# Antibody design against a Bacilli acetyltransferase

This site asks one binder to handle several kinds of chemistry. Aliphatic and aromatic side chains lie among acids, lysines and polar backbone, spread over strands, helices and loops. Covering the greasy parts risks burying polar groups without partners.

The target is an acetyltransferase from Bacilli: MNYIWNNDTLSLHDGDTLVAEIGFSTIDDGNTYVVERTWVSDAYRGQGIAGKITTTFITRVQEEGKKLLPLCTYTNKFMQKHPEYADLLAKK

The starting design is an antibody Fv: VH: QVQLKESGPGLVAPSQSLSITCTVSGFSLTNLEANWVRQPPEKGLEWLGMIDNAGDTEYNSALKSRLSITKDNSKSQVFLKMNSLQTDDTARYYCAMGSQTISAAYWGQGTLVTVSA VL: NIMMTQSPSSLAVSAGEKVTMSCKSSQSLSPYGGEYSFLAWYQQKPGQSPKLLIYWASTRYSGVPDRFTGSGSGTDFTLTINSVQTEDLAVYYCHQWYTDYTFGGGTKLEIK

Computed backbone of the complex, before any changes:
């Protein structure tokens, strides 16, 4: 399986099959990622894929030295359960 | 146009289980986050739980041990199961749906469930 | 759980009057600043299902008249109806979806 970054999505593919996707936008001149959507294909549910794609996204935000605004309900819940990433949260 | 319809048993005996089905039409359930909300007669709204686009659930912590929410996207259905019913579980049970960034915007008419011997 | 306290529990006004009602949460609903507060307002008319009025504390849902205004952040939120119409007879609920998703007890609005 491989991850593909586009302008407004992070997608996970198994060959040509879309497995999961994070939809996002950016604010603050590209310095803050706004997570708006987290989706996993029905065929791949129950395998922890939503957590894996979210962790992959968050790791990229950390590596870029940027902030995260988790407006999506899944990602908001994830950040609450994972206080080790709290320094990434956009606070205004 | 999105339409939601709850279907439930009407009358349930104390200590039995409740099963309610919410059927979605006019939109794909895979793009919706589903909530269950109940309202006792003449009282306010109580959130029971939800299931999101990834299939993850959250439950009202006071009721969590008695609740299970599942869905079948291929049938456009969301299911609520609630165990160990008592008379104070008598309420109108609603399903309500929206996106992951907009609170539940679409509501069914609700189904009345009465818990009585 | 985040407790949501609404006040007043009921009020009665004449058509055309301005109404304000309060919703207070036991924890902040604005962890990322006031622009994105996890607070919604619902209207439930007699015999009807709830309808979404306001989300993110101040954003009107599609089709909601501009007389409905949401404001506030942190733990203190207000719904204002600037010129009450007779069809606004309803119970109004605040709702949070930050964690453990809860509703307030409601404010009943009656029209004299």
């Amino acid at each position: 399986m491989n991850y593909i970054w586009n302008n407004d999505t992070l997608s996970l593919h198994d060959g040509d099959t879309l497995v999961a996707e994070i939809g996002f936008s950016t604010i603050d001149d590209g310095n803050t990622y706004v997570v708006e959507r987290t989706w996993v294909s029905d065929a791949y549910r129950g395998q922890g894929i939503a957590g894996k794609i979210t962790t992959t996204f968050i790791t990229r935000v950390q590596e870029e030295g940027k902030k995260l605004l988790p407006l999506c309900t899944y990602t908001n819940k994830f950040m609450q359960k994972h206080p080790e990433y709290a320094d990434l949260l956009a606070k205004k | 146009q999105v339409q939601l319809k709850e279907s439930g048993p009407g009358l349930v005996a104390p200590s039995q289980s409740l099963s309610i089905t919410c059927t979605v039409s006019g939109f794909s359930l895979t793009n919706l986050e589903a909530n269950w909300v109940r309202q006792p007669p003449e009282k306010g709204l109580e959130w029971l739980g939800m299931i999101d686009n990834a299939g993850d659930t959250e439950y009202n912590s006071a009721l969590k041990s008695r609740l299970s929410i599942t869905k079948d996207n291929s049938k456009s259905q969301v299911f609520l199961k609630m165990n160990s019913l008592q008379t104070d579980d008598t309420a109108r049970y609603y399903c309500a749906m929206g996106s992951q960034t907009i609170s539940a915007a679409y509501w069914g008419q609700g189904t009345l469930v009465t818990v009585s011997a | 759980n985040i407790m949501m306290t609404q006040s007043p529990s009921s009020l009665a006004v004449s058509a055309g009057e301005k109404v304000t009602m309060s919703c207070k949460s036991s924890q902040s609903l604005s962890p990322y600043g006031g622009e994105y507060s996890f607070l919604a307002w619902y209207q439930q008319k007699p015999g009807q299902s709830p309808k979404l009025l306001i989300y993110w504390a101040s954003t009107r849902y599609s089709g909601v008249p501009d007389r409905f205004t949401g404001s506030g952040s942190g733990t203190d939120f207000t719904l204002t109806i600037n010129s009450v119409q007779t069809e606004d007879l309803a119970v109004y609920y605040c709702h949070q979806w930050y964690t453990d998703y809860t509703f307030g007890g409601g404010t009943k609005l009656e029209i004299k």

Binder residues carry HC (heavy chain) or LC (light chain), numbered sequentially along each chain; unprefixed residues belong to the target. All structures and binding changes here come from computation, not experiment. Each step modifies the template, meaning the best design so far.

## HC Q100K + LC Y32S + LC Y98Q

HC Q100, in CDR-H3, hydrogen-bonds to the T38 and T73 backbones and touches C72. LC Y32 lies against L69, P70 and L89 and bonds to N76, while LC Y98 grips N76 and Q80.

Predicted binding is far weaker. No reliable pose emerges; stripping both rings while adding a charge probably removes too much support, though the blame cannot be divided.

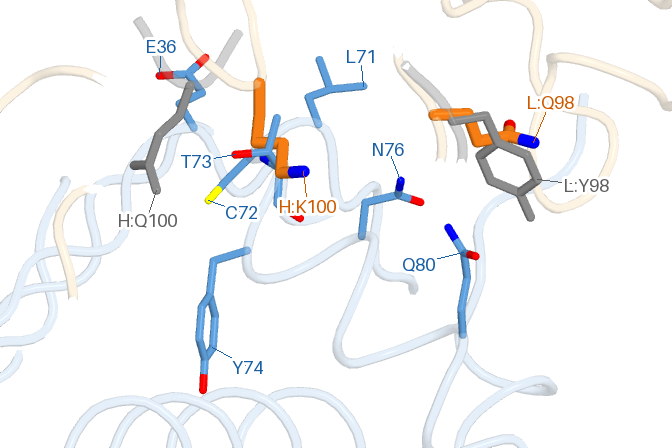
HC Q100K and LC Y98Q, overlaid on the template's pose near C72, T73, N76 and Q80, with old side chains gray, new ones orange and target residues blue. Here and below, any dashes link polar atoms that lie close in one sampled model; the description keeps to bonds found in a majority of the models.

## LC G33W

LC G33, in CDR-L1, only grazes K92. The mutation leaves predicted binding about the same. Tryptophan rests on A90 and the loop makes backbone hydrogen bonds to A90 and K92, but this terminal stretch may be too mobile to reward them.

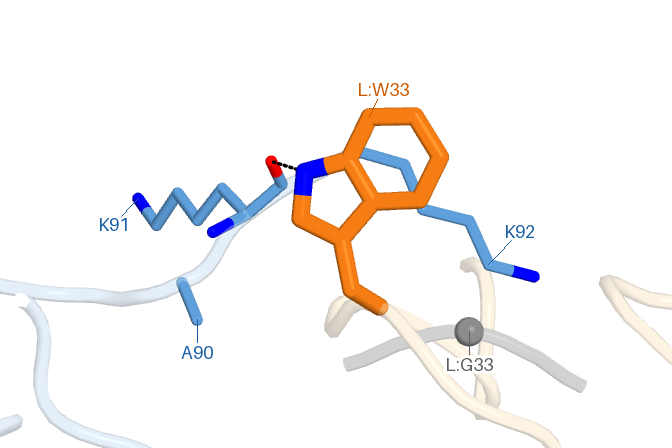
LC G33W near A90, K91 and K92, with the old binder overlaid on the new pose.

## HC N53W + LC G33Y + LC W56I

HC N53 sits at the edge of T38, V40 and R45, LC G33 skims K92, and LC W56 covers L71.

The combination underperforms in silico. HC W53 spreads across its neighbors to A50 and Y74, and LC Y33 reaches D28 and A90. However, LC I56 scarcely reaches L71, and HC E33 replaces HC D52 as the salt-bridge partner of K77. Uncovering L71 may outweigh the gains.

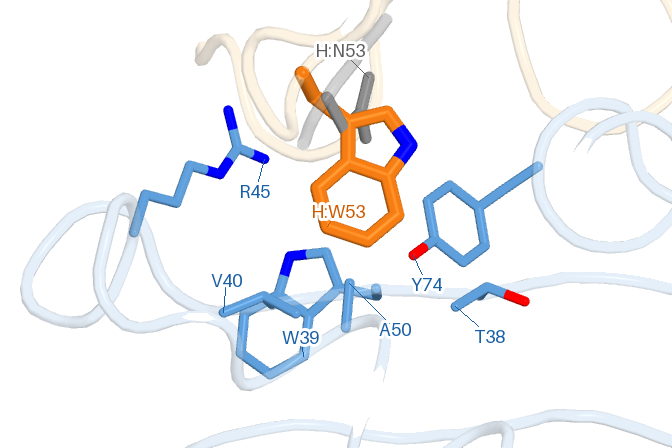
HC N53W among T38, V40, R45, A50 and Y74, with the old binder overlaid on the new pose.

## HC N53Q + HC E58Y + LC Y36K

HC N53 makes only glancing contact, HC E58 leans on K77, and LC Y36 covers L69 and L71.

The modelled interaction gets much weaker. HC Q53 bonds to the T38 backbone and HC Y58 still touches K77, but the HC D52 salt bridge disappears and LC K36 retains only L71. A charge beside leucines and one acid fewer beside K77 are both plausible costs.

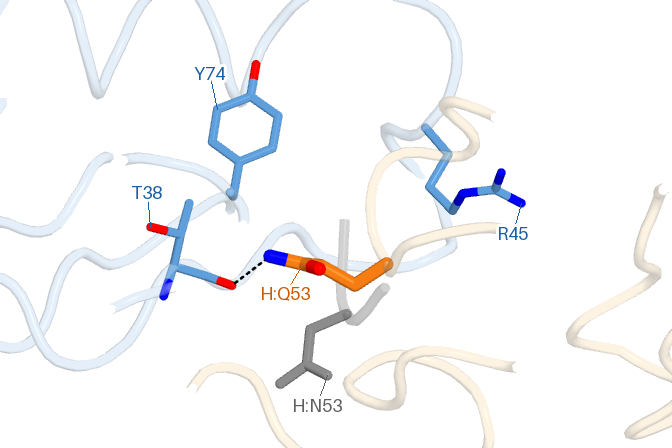
HC N53Q beside T38, R45 and Y74.

## HC E58W + LC Y32W

HC E58 rests against K77; LC Y32 pairs nonpolar packing with a hydrogen bond to N76.

The pair is predicted to weaken binding. HC W58 stays on K77, which again loses HC D52. LC W32 keeps L69 and P70 and adds L71, but gives up L89 and the N76 bond. Extra bulk apparently fails to replace the polar contacts.

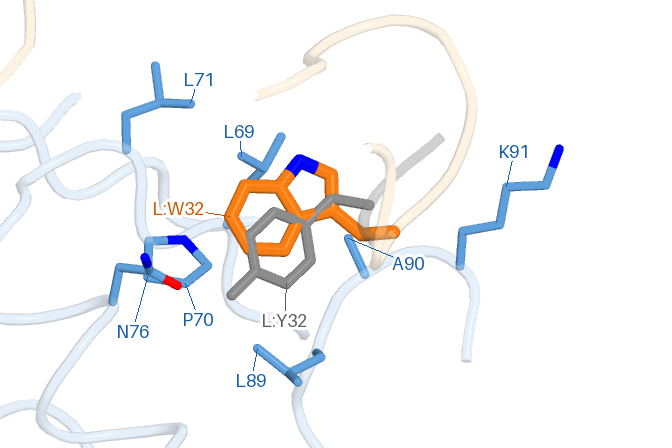
LC Y32W near L69, P70, L71 and N76.

## HC D52G + HC D56A + HC T101N

HC D52 pairs with K77, HC D56 lies just off Y74 and K77, and HC T101 touches E36 and L71.

This set is computed to be unfavorable. HC G52 makes no stable contact, HC A56 meets Y74, and HC N101 keeps only L71. The LC Y98 backbone bond to Q80 also goes. Removing acids near K77 is a likely contributor.

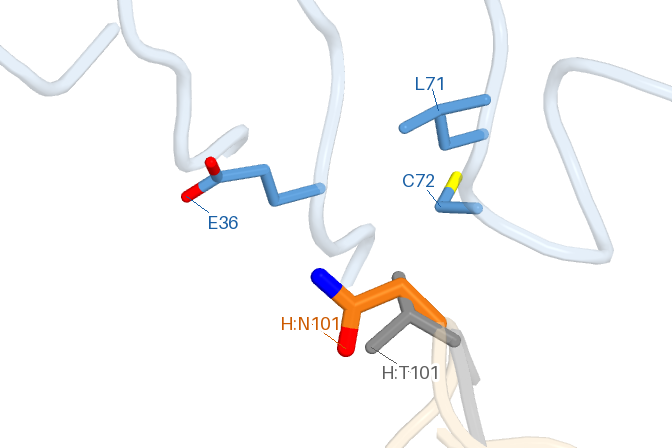
HC T101N near E36, L71 and C72.

## LC T99P

LC T99, in CDR-L3, hardly reaches Q80. With proline here, predicted binding is weaker. Its own contact remains marginal, but neighboring LC Y98 loses its backbone hydrogen bonds to N76 and Q80. Proline's restricted backbone probably reshapes the loop.

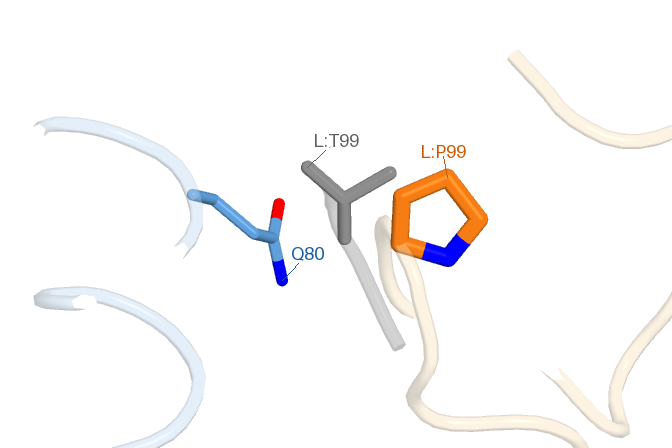
LC T99P beside Q80.

## LC Y98F

LC Y98 lies against N76 and Q80 and bonds to both through backbone. Removing its hydroxyl makes no appreciable difference in silico. Phenylalanine preserves these contacts, suggesting that ring and backbone do the work.

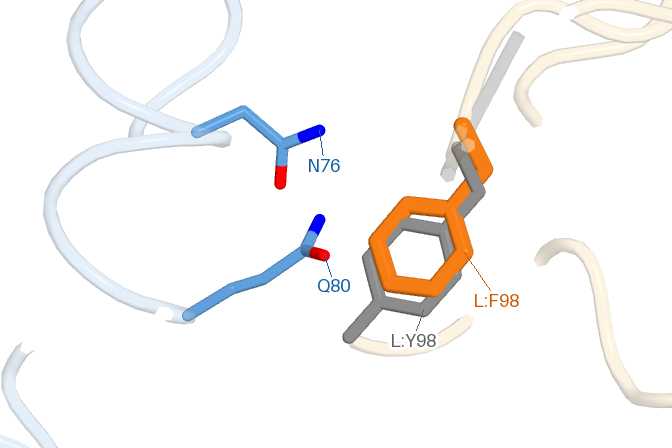
LC Y98F against N76 and Q80.

## HC T30V

HC T30, in CDR-H1, brushes W39 and D42. The swap is computed to be neutral. Valine, similar in shape but nonpolar, settles on W39, a contact perhaps too peripheral to matter.

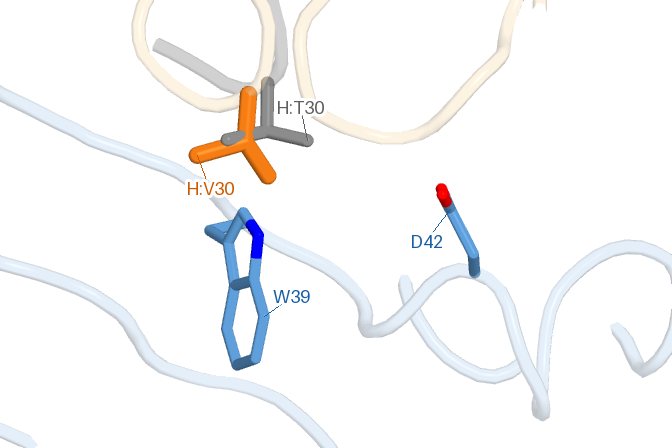
HC T30V near W39 and D42.

## LC G33D

LC G33 has only its faint contact with K92. The modelled interaction holds level. Aspartate touches A90 and K91, with hydrogen bonds to the A90 and K92 backbones, yet forms no salt bridge. As with tryptophan, gripping the tail from here seems to earn little.

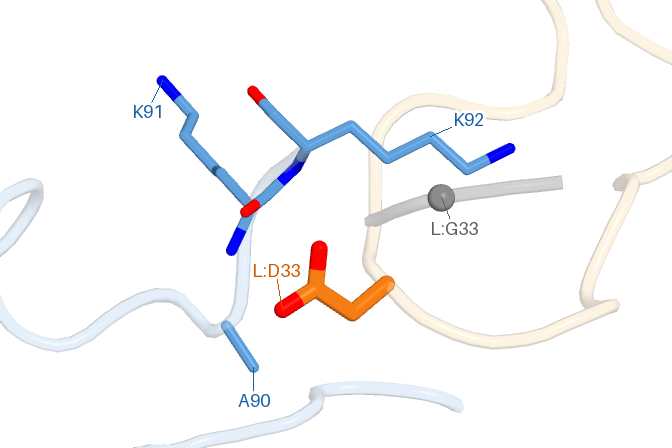
LC G33D beside A90, K91 and K92.

## HC A54S

HC A54, in CDR-H2, touches Y74. Serine is predicted to strengthen binding, and this design becomes the template. HC S54 contacts V40 instead, while distant LC Y32, LC G34 and LC E35 engage K92. The hydroxyl has no evident target partner, so local contacts do not explain the gain.

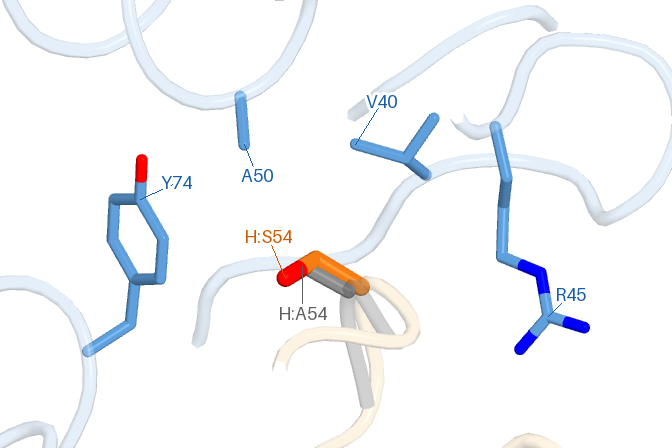
HC A54S among V40, R45, A50 and Y74.

## HC E58D + LC E35K

In the new template, HC E58 both touches and salt-bridges K77. LC E35 lies against K92, joined backbone to backbone.

The pair outperforms in silico and is carried forward. HC D58 keeps the salt bridge, HC D52 loses its own, and HC D56 settles on Y74. LC K35 preserves the K92 contacts despite the charge reversal. The shorter acid may hold K77 with less flexibility, but neither mutation is tested alone.

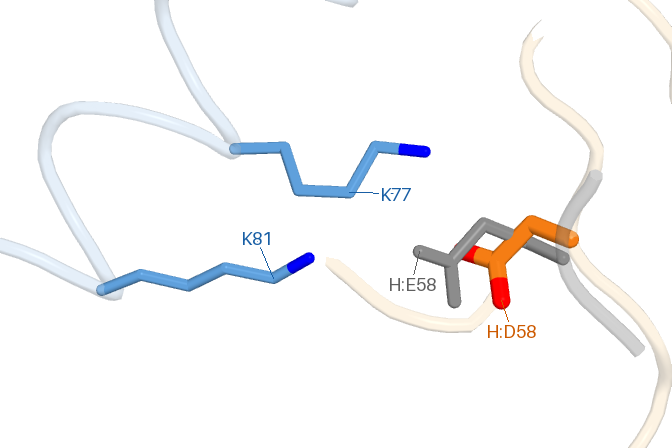
HC E58D near K77 and K81.

## HC S54L

HC S54 touches V40. Leucine leaves predicted binding essentially unchanged. It packs against T38, W39, V40 and Y74 and bonds through backbone to R45, but HC D56 loses Y74 and a salt bridge to K77. Gains and losses may cancel.

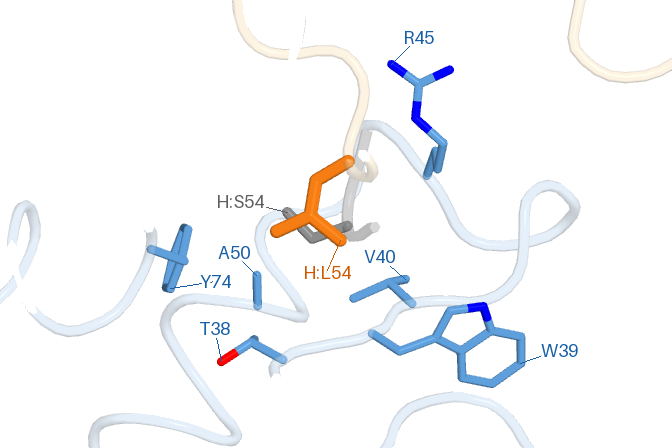
HC S54L among T38, W39, V40, R45 and Y74.

## HC S54L + LC P31L + LC T99S

HC S54 again starts on V40, while LC P31 and LC T99 barely reach K91 and Q80, respectively.

The modelled interaction gets stronger, making this the template. HC L54 occupies the same patch as before, and LC S99 stays marginal. LC L31 now covers L69 and P70, and LC Y32 extends to I27 and bonds to D28. Since HC S54L alone is neutral, the LC mutations probably matter, most plausibly through this nonpolar packing in CDR-L1.

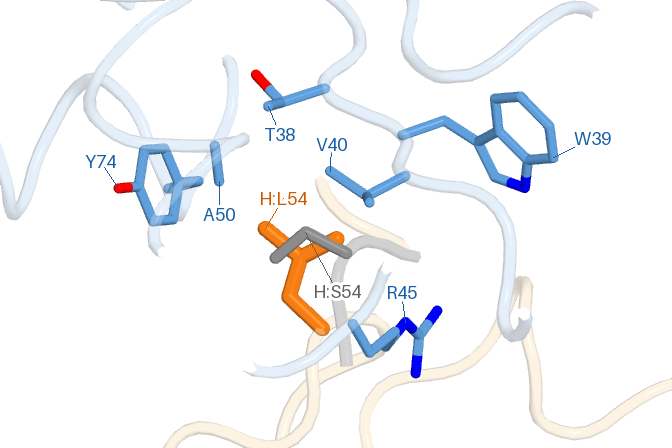
HC S54L against T38, W39, V40 and Y74.

## LC Y36F

LC Y36 covers L69 and L71. Predicted binding barely moves, so the template stays. Phenylalanine covers both leucines too, implying that the hydroxyl is dispensable.

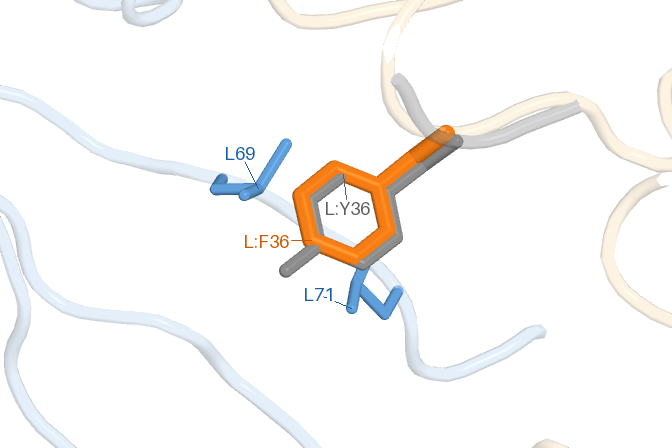
LC Y36F beside L69 and L71.

## The resulting design

The best design carries HC A54L + HC E58D + LC P31L + LC E35K + LC T99S. Its predicted binding is far stronger than the starting design's, with a confidently modelled interface.

Its sequence is: VH: QVQLKESGPGLVAPSQSLSITCTVSGFSLTNLEANWVRQPPEKGLEWLGMIDNLGDTDYNSALKSRLSITKDNSKSQVFLKMNSLQTDDTARYYCAMGSQTISAAYWGQGTLVTVSA VL: NIMMTQSPSSLAVSAGEKVTMSCKSSQSLSLYGGKYSFLAWYQQKPGQSPKLLIYWASTRYSGVPDRFTGSGSGTDFTLTINSVQTEDLAVYYCHQWYSDYTFGGGTKLEIK

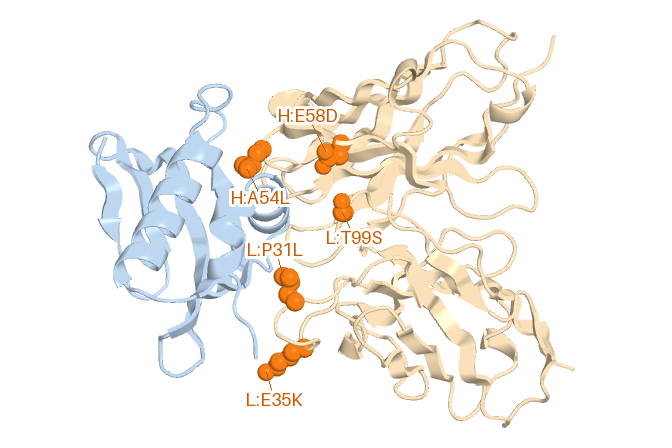
The final complex, with the target pale blue, the binder pale orange and side chains that differ from the start as orange spheres.

## What this target wants

The predictions favor nonpolar cover over L69, P70 and L71, supplied by LC L31, LC Y32, LC W56 and an aromatic at LC 36. They also favor an acid facing K77, here HC D58, and an aromatic at LC 98 with its backbone bonded to N76 and Q80. HC Q100 and HC E33 provide polar anchors around T38 and T73, though neither is tested alone. Leucine at HC 54 fits the V40 and Y74 patch without a predicted benefit by itself.

The clearest change to avoid is proline at LC 99. Evidence from combined mutations also argues against lysine at LC 36, shrinking LC W56, and stripping acids from around K77. Extra contacts from HC 30 or LC 33 bring no computed gain.